# Reading a Helical Binder Against a GIY-YIG Domain

## The surface to be covered

The target is a GIY-YIG domain-containing protein from Bacteria, and the sequence used here may be one domain of it. GIY-YIG domains are best known from nucleases.

Target: MSWVCYLLRCADGTLYCGITNDLDKRLAAHNAGIAAKYTRTRGPVELAYMERCPDKSAALKREMAIKQLTRAEKLALIDSGSIVAA

The binder covers a mixed patch of this protein. One side is helical, with Leu23, Asp24, Leu27 and Asn31. The middle is a strand running from Glu46 to Arg52, which offers both greasy side chains and charged ones. The far side is the end of the chain, where Gly81, Ser82, Ile83 and Val84 lie exposed.

The binder is a minibinder of 93 residues, and three of its helices meet the target. Helix 3 does most of the work: Tyr72 and Tyr76 reach the target's helices, Arg73 lies along the strand, and Phe66 sits against the chain end. Helix 1 adds contacts near Val84, and Glu52 of helix 2 pairs with the target's Arg52.

Starting design: NNLIKLTSSALRRYFRMIMRAAKSLEKAVKNGDYKRALKIALRMYKLAKKFEKEAKTKEEKKLADFLHNSSYRLKYKYLVKKKESEEEKKKQQ

Co-folded model of the target and the binder:
Amino acid sequence: MSWVCYLLRCADGTLYCGITNDLDKRLAAHNAGIAAKYTRTRGPVELAYMERCPDKSAALKREMAIKQLTRAEKLALIDSGSIVAA
Amino acid sequence: NNLIKLTSSALRRYFRMIMRAAKSLEKAVKNGDYKRALKIALRMYKLAKKFEKEAKTKEEKKLADFLHNSSYRLKYKYLVKKKESEEEKKKQQ
């Protein structure tokens, strides 16, 4: 499993940024309410964005960069990663 | 309309198949058919992995990464939508 950096869209519309080396497991944990305090009360969550990173260090650096983006910049990142508008 | 030159017929074939599947996915979603949307997204994900195995140039690898990440997102989205739709049917029974 490679490291990934991702954005979740929470039920309240806010965006949560995280990293993991097992995205399937991490998404299941977020929706079961056992991953992060931020998402526990804001479920269900939707995977809005992901990108693969070569290692944990790269994923951590990317997480820091994405967290510094404005909401508008995060939404643009989400749009740029989509094949379909659905 | 992708301006990136793909170096092999296999890459061109996989890309074309993914784009056709994306259009079919949009139709399934418009009809609320999330079981079909999930099946199409899974196929797109498999094709994206095949494209990635064949990608050679830096540009091809960037496209492969985009196709992988985008199709993974669609797979997860319609897995959730299918489950939600099935739960709604149970409540109505």

The structures and every stated effect on binding come from computation; none has been measured in a laboratory.

## Where helices 1 and 3 meet the chain end

The first variant is A22V. Ala22, on helix 1 of the binder, makes only slight contact with the target's Ile83 and Val84. Following A22V, the target is predicted to be bound better than by the starting design. Val22 now rests firmly against Ile83, although Ser70 and Lys77 of the binder lose hydrogen bonds to the target backbone at Gly81 and Ala86. A larger apolar side chain probably suits this greasy spot better. A22V is carried forward, and this design becomes the incumbent.

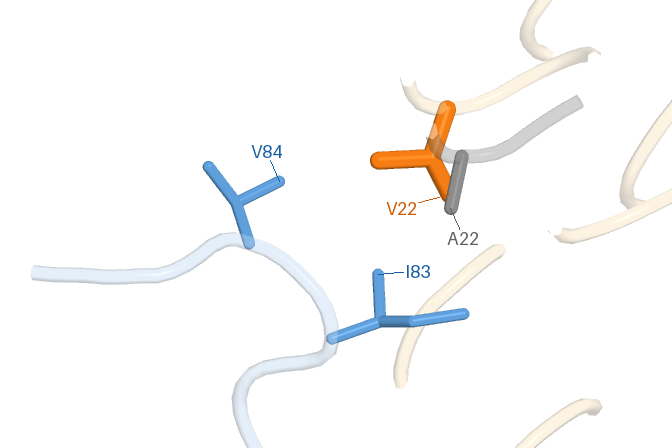
Close-up of A22V beside the target's Ile83 and Val84, with the old side chain gray, the new one orange and the target's residues blue. The close-ups each come from a single predicted structure, whose polar contacts are dashed; some don't hold up in repeat predictions, and the text doesn't count them.

L74I comes next, on helix 3, where the binder's Leu74 lies against the target's Val84. The mutation is expected to leave binding as is, so the incumbent stays. Ile74 touches Ile83 and Val84 only lightly. Leucine and isoleucine are equal in size and equally apolar, which may be why the exchange matters so little.

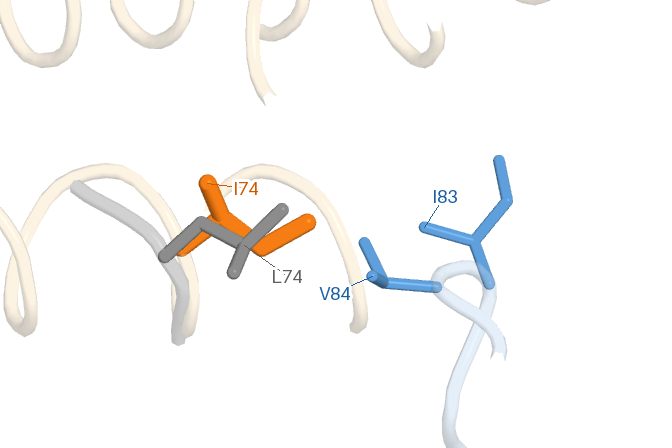
Close-up of L74I with the target's Ile83 and Val84.

## The middle of helix 3

N69G trims a side chain that faces the strand: the binder's Asn69 sits against the target's Met50. Affinity annotation (N69G): a predicted decline from the incumbent, which is kept. Gly69 has almost nothing left to offer Met50, and the binder's Arg73 also loses its contact with Tyr49, while Met19 gains one with Ile83. The missing side chain is a likely cause, and glycine also tends to loosen a helix.

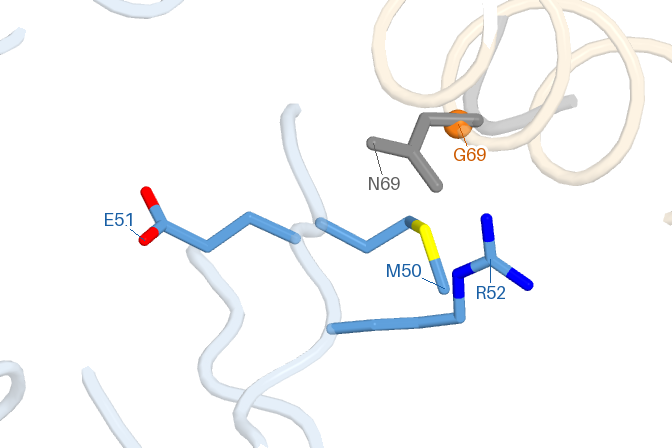
Close-up of N69G with the target's Met50, Glu51 and Arg52.

R73V alters a residue with many contacts. The binder's Arg73 lies along Leu47, Ala48 and Tyr49 of the target and hydrogen-bonds to the backbone of Ala48 and Gly81. R73V, within the binding region of the binder, is predicted to favor binding to the target, and it joins A22V in the new incumbent. Val73 keeps all three side-chain contacts but gives up the hydrogen bonds, and Tyr72 lets go of Met50. Perhaps a compact apolar residue fits this stretch of strand better than a long charged one.

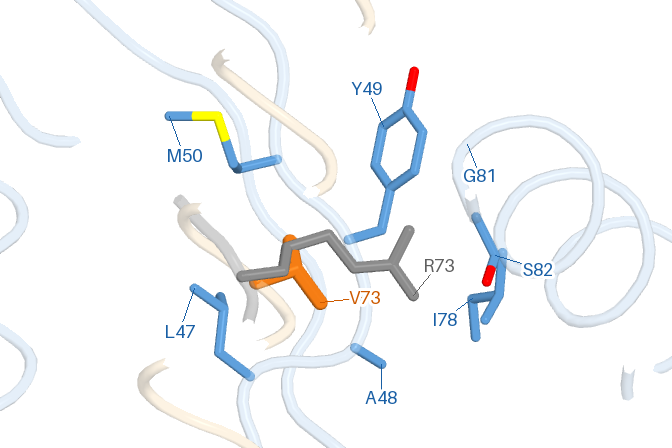
Close-up of R73V with the target's Leu47, Ala48, Tyr49, Met50, Ile78, Gly81 and Ser82.

In L67P, the residue replaced is the binder's Leu67, which only grazes the target's Ile83. Following L67P, the target is predicted to be bound far worse than by the incumbent, which remains in place. The model no longer settles on a trustworthy placement for the complex, so there are no new contacts to interpret. Proline is a poor fit inside a helix, and damage to helix 3 itself is the probable reason.

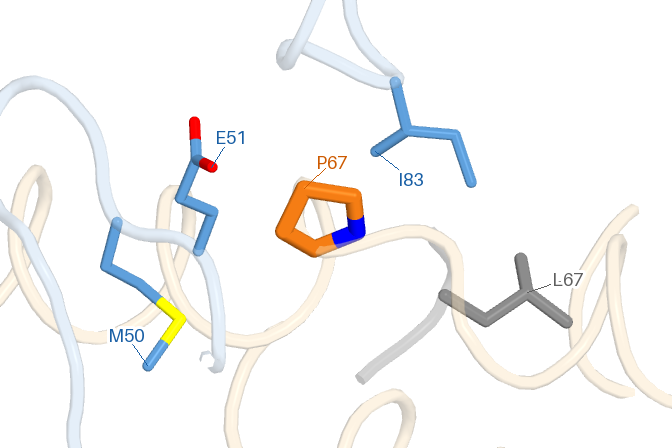
Close-up of L67P, laid onto the earlier design's pose, with the target's Met50, Glu51 and Ile83.

V73A returns to position 73, where the incumbent's Val73 covers Leu47, Ala48 and Tyr49 of the target. This mutation is expected to weaken binding, and Val73 stays. Ala73 reaches only Leu47. Tyr72 regains Met50 and Tyr76 hydrogen-bonds to the backbone of Leu27, but these gains do not appear to compensate. The smaller side chain presumably leaves the strand less well covered.

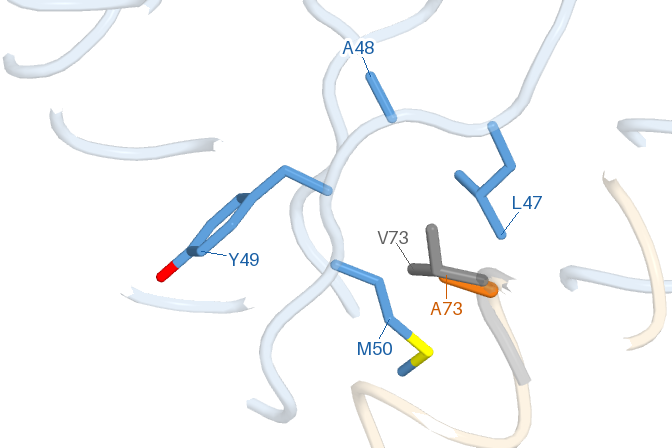
Close-up of V73A with the target's Leu47, Ala48, Tyr49 and Met50.

## Around Ile83

I18Y enlarges a helix 1 residue at the edge of the interface, where the binder's Ile18 just brushes the target's Ile83. Affinity annotation (I18Y): no predicted departure from the incumbent, which is unchanged. Tyr18 does lie more fully against Ile83, and Ser70 of the binder gains a hydrogen bond to that residue's backbone. The contacts alone do not explain why these additions bring no benefit.

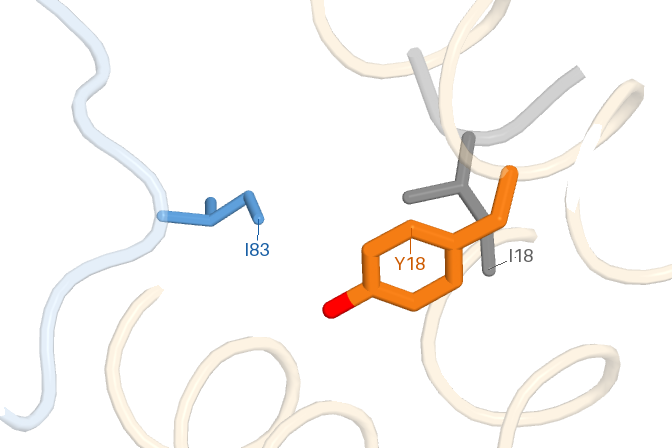
Close-up of I18Y with the target's Ile83.

S70P replaces a small polar residue on helix 3; the binder's Ser70 sits against the target's Ile83. S70P, within the binding region, is predicted to disfavor binding strongly, and the incumbent stands. Once more the model finds no dependable arrangement of the two chains, leaving no contacts to compare. As with proline at position 67, a disturbed helix is the likeliest reason.

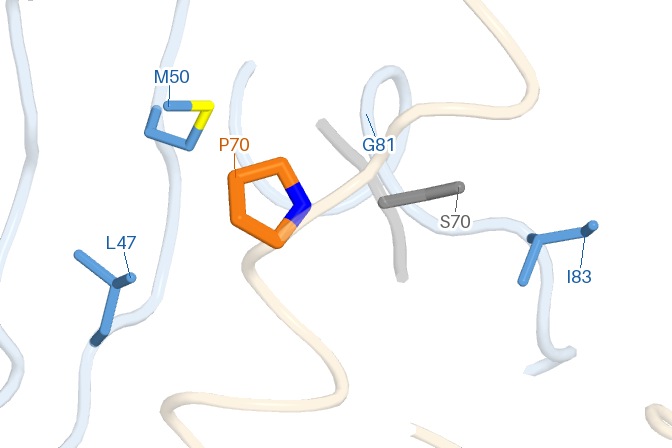
Close-up of S70P, laid onto the earlier design's pose, with the target's Leu47, Met50, Gly81 and Ile83.

## Arg52 and the outer contacts

H68E places a negative charge near a positive one. The binder's His68 lies against the target's Arg52. Following H68E, the target is predicted to be bound worse than by the incumbent, so His68 is retained. Glu68 stays against Arg52 and even forms a salt bridge with it, while Tyr72 trades its contact with Asp24 for one with Met50. The contacts do not account for the decline; a new salt bridge is evidently no guarantee of a better prediction.

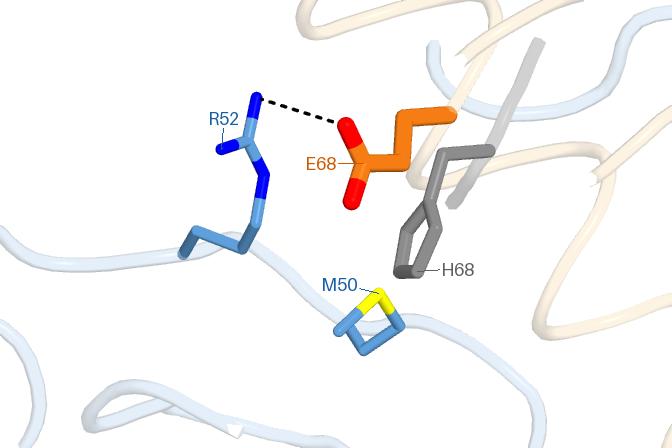
Close-up of H68E with the target's Met50 and Arg52.

E26K/V80R changes two distant positions at once. The binder's Glu26, on helix 1, makes light contact with the target's Val84 and Ala85; Val80, near the end of helix 3, makes light contact with Asn31, Pro44 and Val45. The pair is expected to improve binding, and both mutations enter the incumbent alongside A22V and R73V. Lys26 now rests against Val84 and Arg80 against Asn31, while Tyr72 loses its side-chain packing with Asp24. The longer side chains may simply reach further, but the two effects cannot be separated.

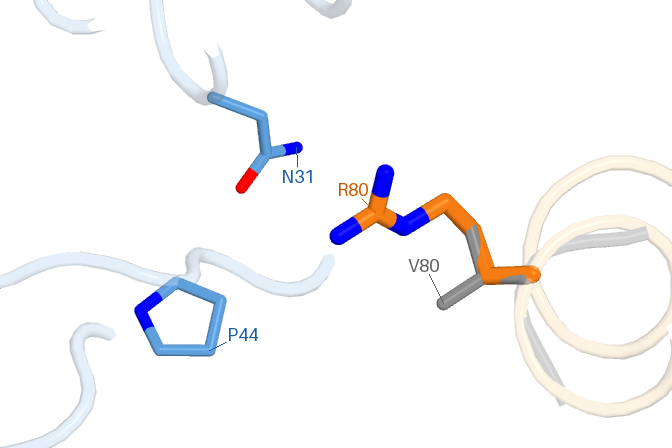
Close-up of V80R, with the old binder laid onto the new pose, beside the target's Asn31 and Pro44.

E52R/F66M is another double variant. The binder's Glu52 forms a salt bridge with the target's Arg52, and its Phe66 covers Gly81, Ser82 and Ile83. Affinity annotation (E52R/F66M): a large predicted decline from the incumbent, which is kept. The binder's Arg52 now sits close to the target's Arg52, and Asp65 loses its own salt bridge there. Met66 still meets Gly81 and Ile83. Repulsion between like charges is a plausible contributor, though this variant cannot divide the blame.

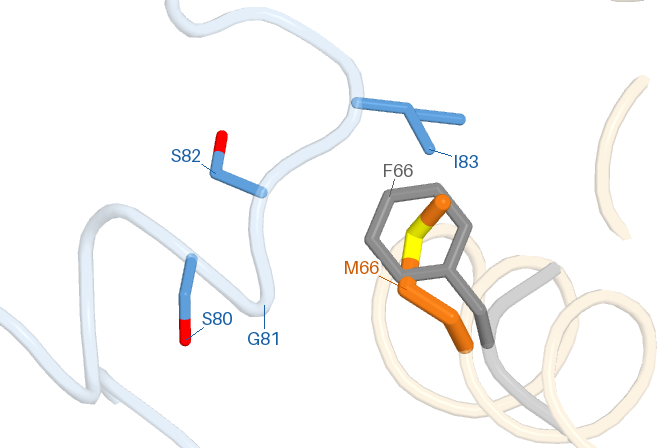
Close-up of F66M with the target's Ser80, Gly81, Ser82 and Ile83.

## The target's helical side

K75L/Y76R works near Asp24. The binder's Lys75 just grazes Asp24, while Tyr76 lies against Leu27 and Leu47 and hydrogen-bonds to Asn31. K75L/Y76R, within the binding region, is predicted to have a neutral influence on binding, and the incumbent is unchanged. Leu75 has no steady contact. Arg76 keeps both leucines and forms a salt bridge with Asp24, but the bond to Asn31 goes, as do Tyr72's hydrogen bond to the backbone of Asp24 and Lys77's salt bridge with Glu46. Gains and losses may roughly cancel.

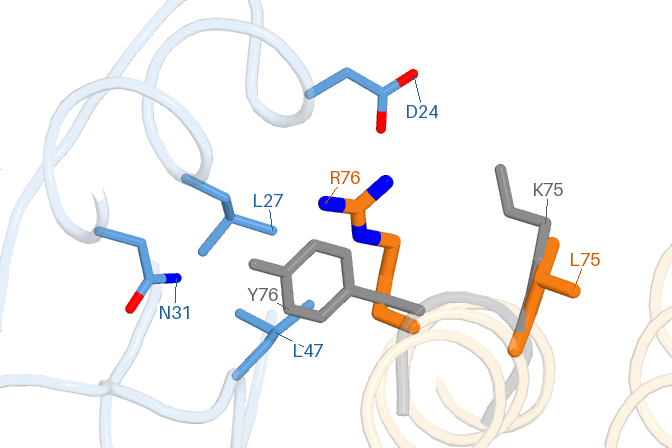
Close-up of Y76R and K75L with the target's Asp24, Leu27, Asn31 and Leu47.

## Helix 3 revisited

L67I makes a gentle exchange at a position already seen, where the binder's Leu67 lightly touches the target's Ile83. Following L67I, the target is predicted to be bound as well as by the incumbent, which stays. Ile67 touches Ile83 just as lightly; Lys26 gains a hydrogen bond to the backbone of Val84, and Lys77 loses Glu46. Similar size and polarity probably make the two residues interchangeable.

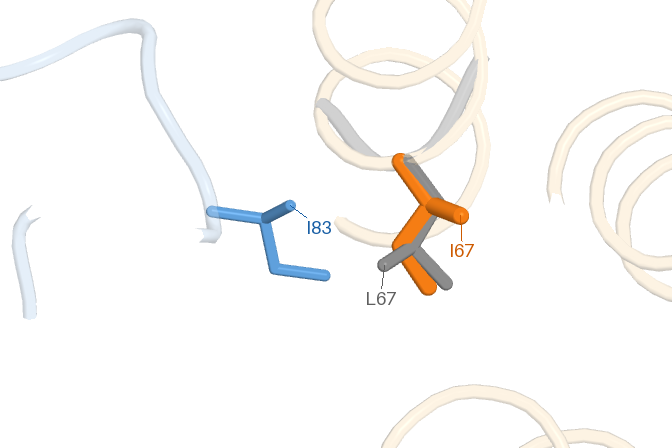
Close-up of L67I with the target's Ile83.

F66I tests the aromatic residue by itself. The binder's Phe66 covers Gly81, Ser82 and Ile83 of the target. The mutation is expected to weaken binding, and Phe66 remains. Ile66 only skims Gly81 and Ile83, even though Met44 and Leu67 move onto Ile83 and Lys26 bonds to the backbone of Val84. The smaller side chain likely covers too little of the chain end.

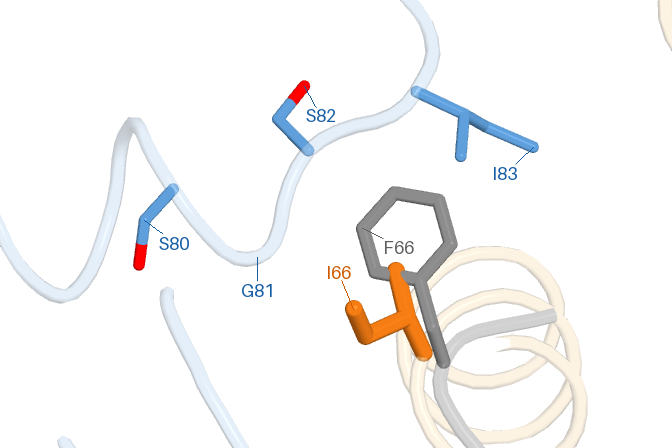
Close-up of F66I with the target's Ser80, Gly81, Ser82 and Ile83.

V73P puts proline where the binder's Val73 meets Leu47 and Tyr49 of the target. Affinity annotation (V73P): a predicted decline from the incumbent, which holds. Pro73 touches Leu47 and Met50, and Tyr76 exchanges its hydrogen bond with Asn31 for one with Asp24. Phe66 loses Ser82, and Tyr72 loses its bond to the backbone of Asp24. Proline's poor fit within a helix is again a reasonable suspect.

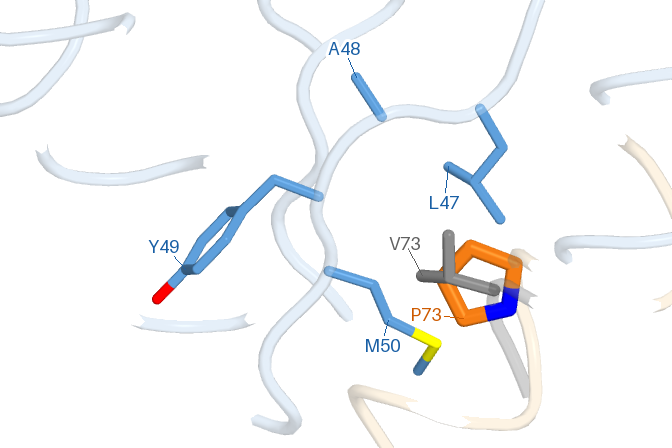
Close-up of V73P with the target's Leu47, Ala48, Tyr49 and Met50.

F66N swaps the same phenylalanine, with its contacts to Gly81, Ser82 and Ile83, for a polar residue. F66N, within the binding region, is predicted to disfavor binding, leaving the incumbent as it was. Asn66 keeps no lasting contact with the target, though Met44 and Leu74 shift onto Ile83. A small polar side chain is probably a weak substitute for an aromatic ring here.

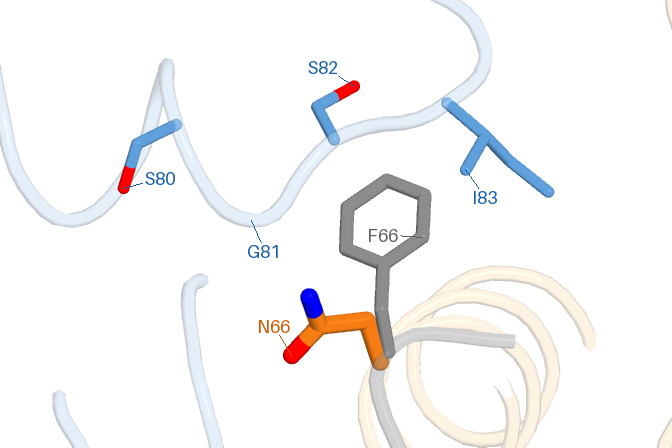
Close-up of F66N with the target's Ser80, Gly81, Ser82 and Ile83.

N69F goes the opposite way from glycine, putting a bulky ring where the binder's Asn69 meets Met50. Following N69F, the target is predicted to be bound far worse than by the incumbent, so Asn69 stays. Phe69 spreads over Met50, Glu51 and Arg52, but His68 loses Arg52 and Lys77 loses Glu46. The ring may be too large for the space, displacing its neighbors.

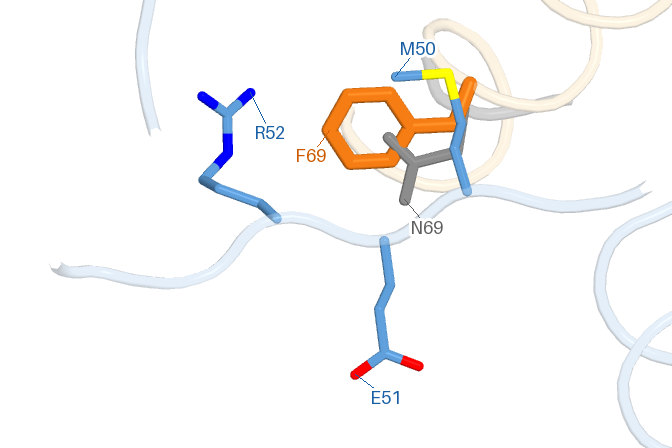
Close-up of N69F with the target's Met50, Glu51 and Arg52.

## The Arg52 edge again

H68Y exchanges one aromatic residue for another where the binder's His68 lies against the target's Arg52. The mutation is expected to leave binding as is, and the incumbent is retained. Tyr68 keeps the contact with Arg52, while Lys77 loses its salt bridge with Glu46. Shared aromatic character may explain the tolerance.

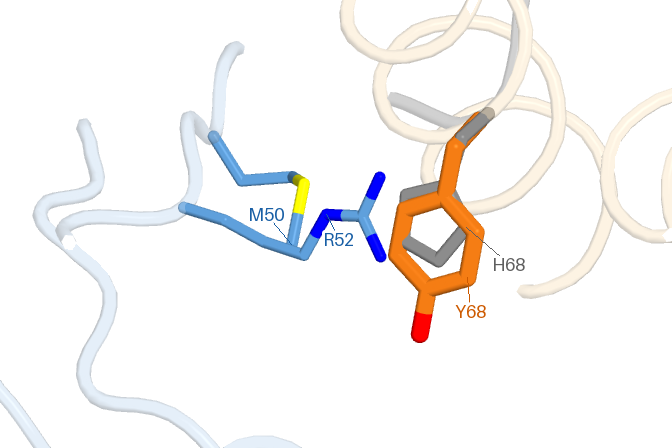
Close-up of H68Y with the target's Met50 and Arg52.

E52P/L67V combines a change on helix 2 with one on helix 3. The binder's Glu52 holds its salt bridge with the target's Arg52, and Leu67 lightly touches Ile83. Affinity annotation (E52P/L67V): a predicted decline from the incumbent, which is kept. Pro52 has no steady contact with the target, Val67 touches Ile83 as lightly as before, and Lys77 loses Glu46. Losing the charge pair is a plausible cause, but the variant does not isolate it.

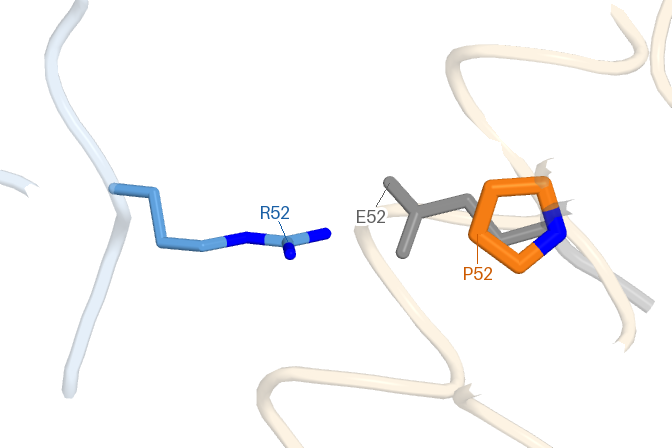
Close-up of E52P with the target's Arg52.

## The design that emerges

The best design overall carries A22V, R73V, E26K and V80R, and it is predicted to bind far better than the starting design.

Best design: NNLIKLTSSALRRYFRMIMRAVKSLKKAVKNGDYKRALKIALRMYKLAKKFEKEAKTKEEKKLADFLHNSSYVLKYKYLRKKKESEEEKKKQQ

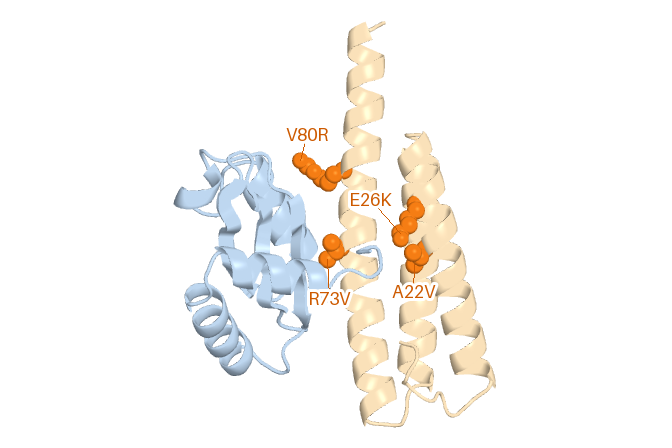
The whole final complex, with the target pale blue, the binder pale orange and the side chains that differ from the start shown as orange spheres.

## What this target wants from a binder

The predictions favor a binder whose third helix stays intact and carries most of the interface. Proline is predicted to hurt at positions 67, 70 and 73, severely at the first two, so it is best avoided there.

Against the chain end, position 66 wants a large aromatic side chain: isoleucine and asparagine are each predicted to be worse than phenylalanine, and methionine fares badly in a double variant. Valine is favored over alanine at position 22. Positions 67 and 74 accept either leucine or isoleucine.

Against the strand, position 73 wants a compact, branched apolar residue, with valine predicted to outdo arginine, alanine and proline. Position 69 wants a middling side chain such as asparagine, since both glycine and phenylalanine are predicted to do worse.

Near the target's Arg52, an aromatic residue suits position 68, and glutamate does not, despite its opposite charge. Glutamate at position 52 is worth keeping, though both of its replacements were tried only with a second mutation. Lysine at 26 and arginine at 80 are favored as a pair, with their separate shares unknown. Tyr72, which reaches Asp24 and Leu47, looks central from its contacts, but no variant tests it.

The broader lesson is to match size and polarity to each part of the surface, and not to count contacts as proof: several variants gain them without any predicted benefit.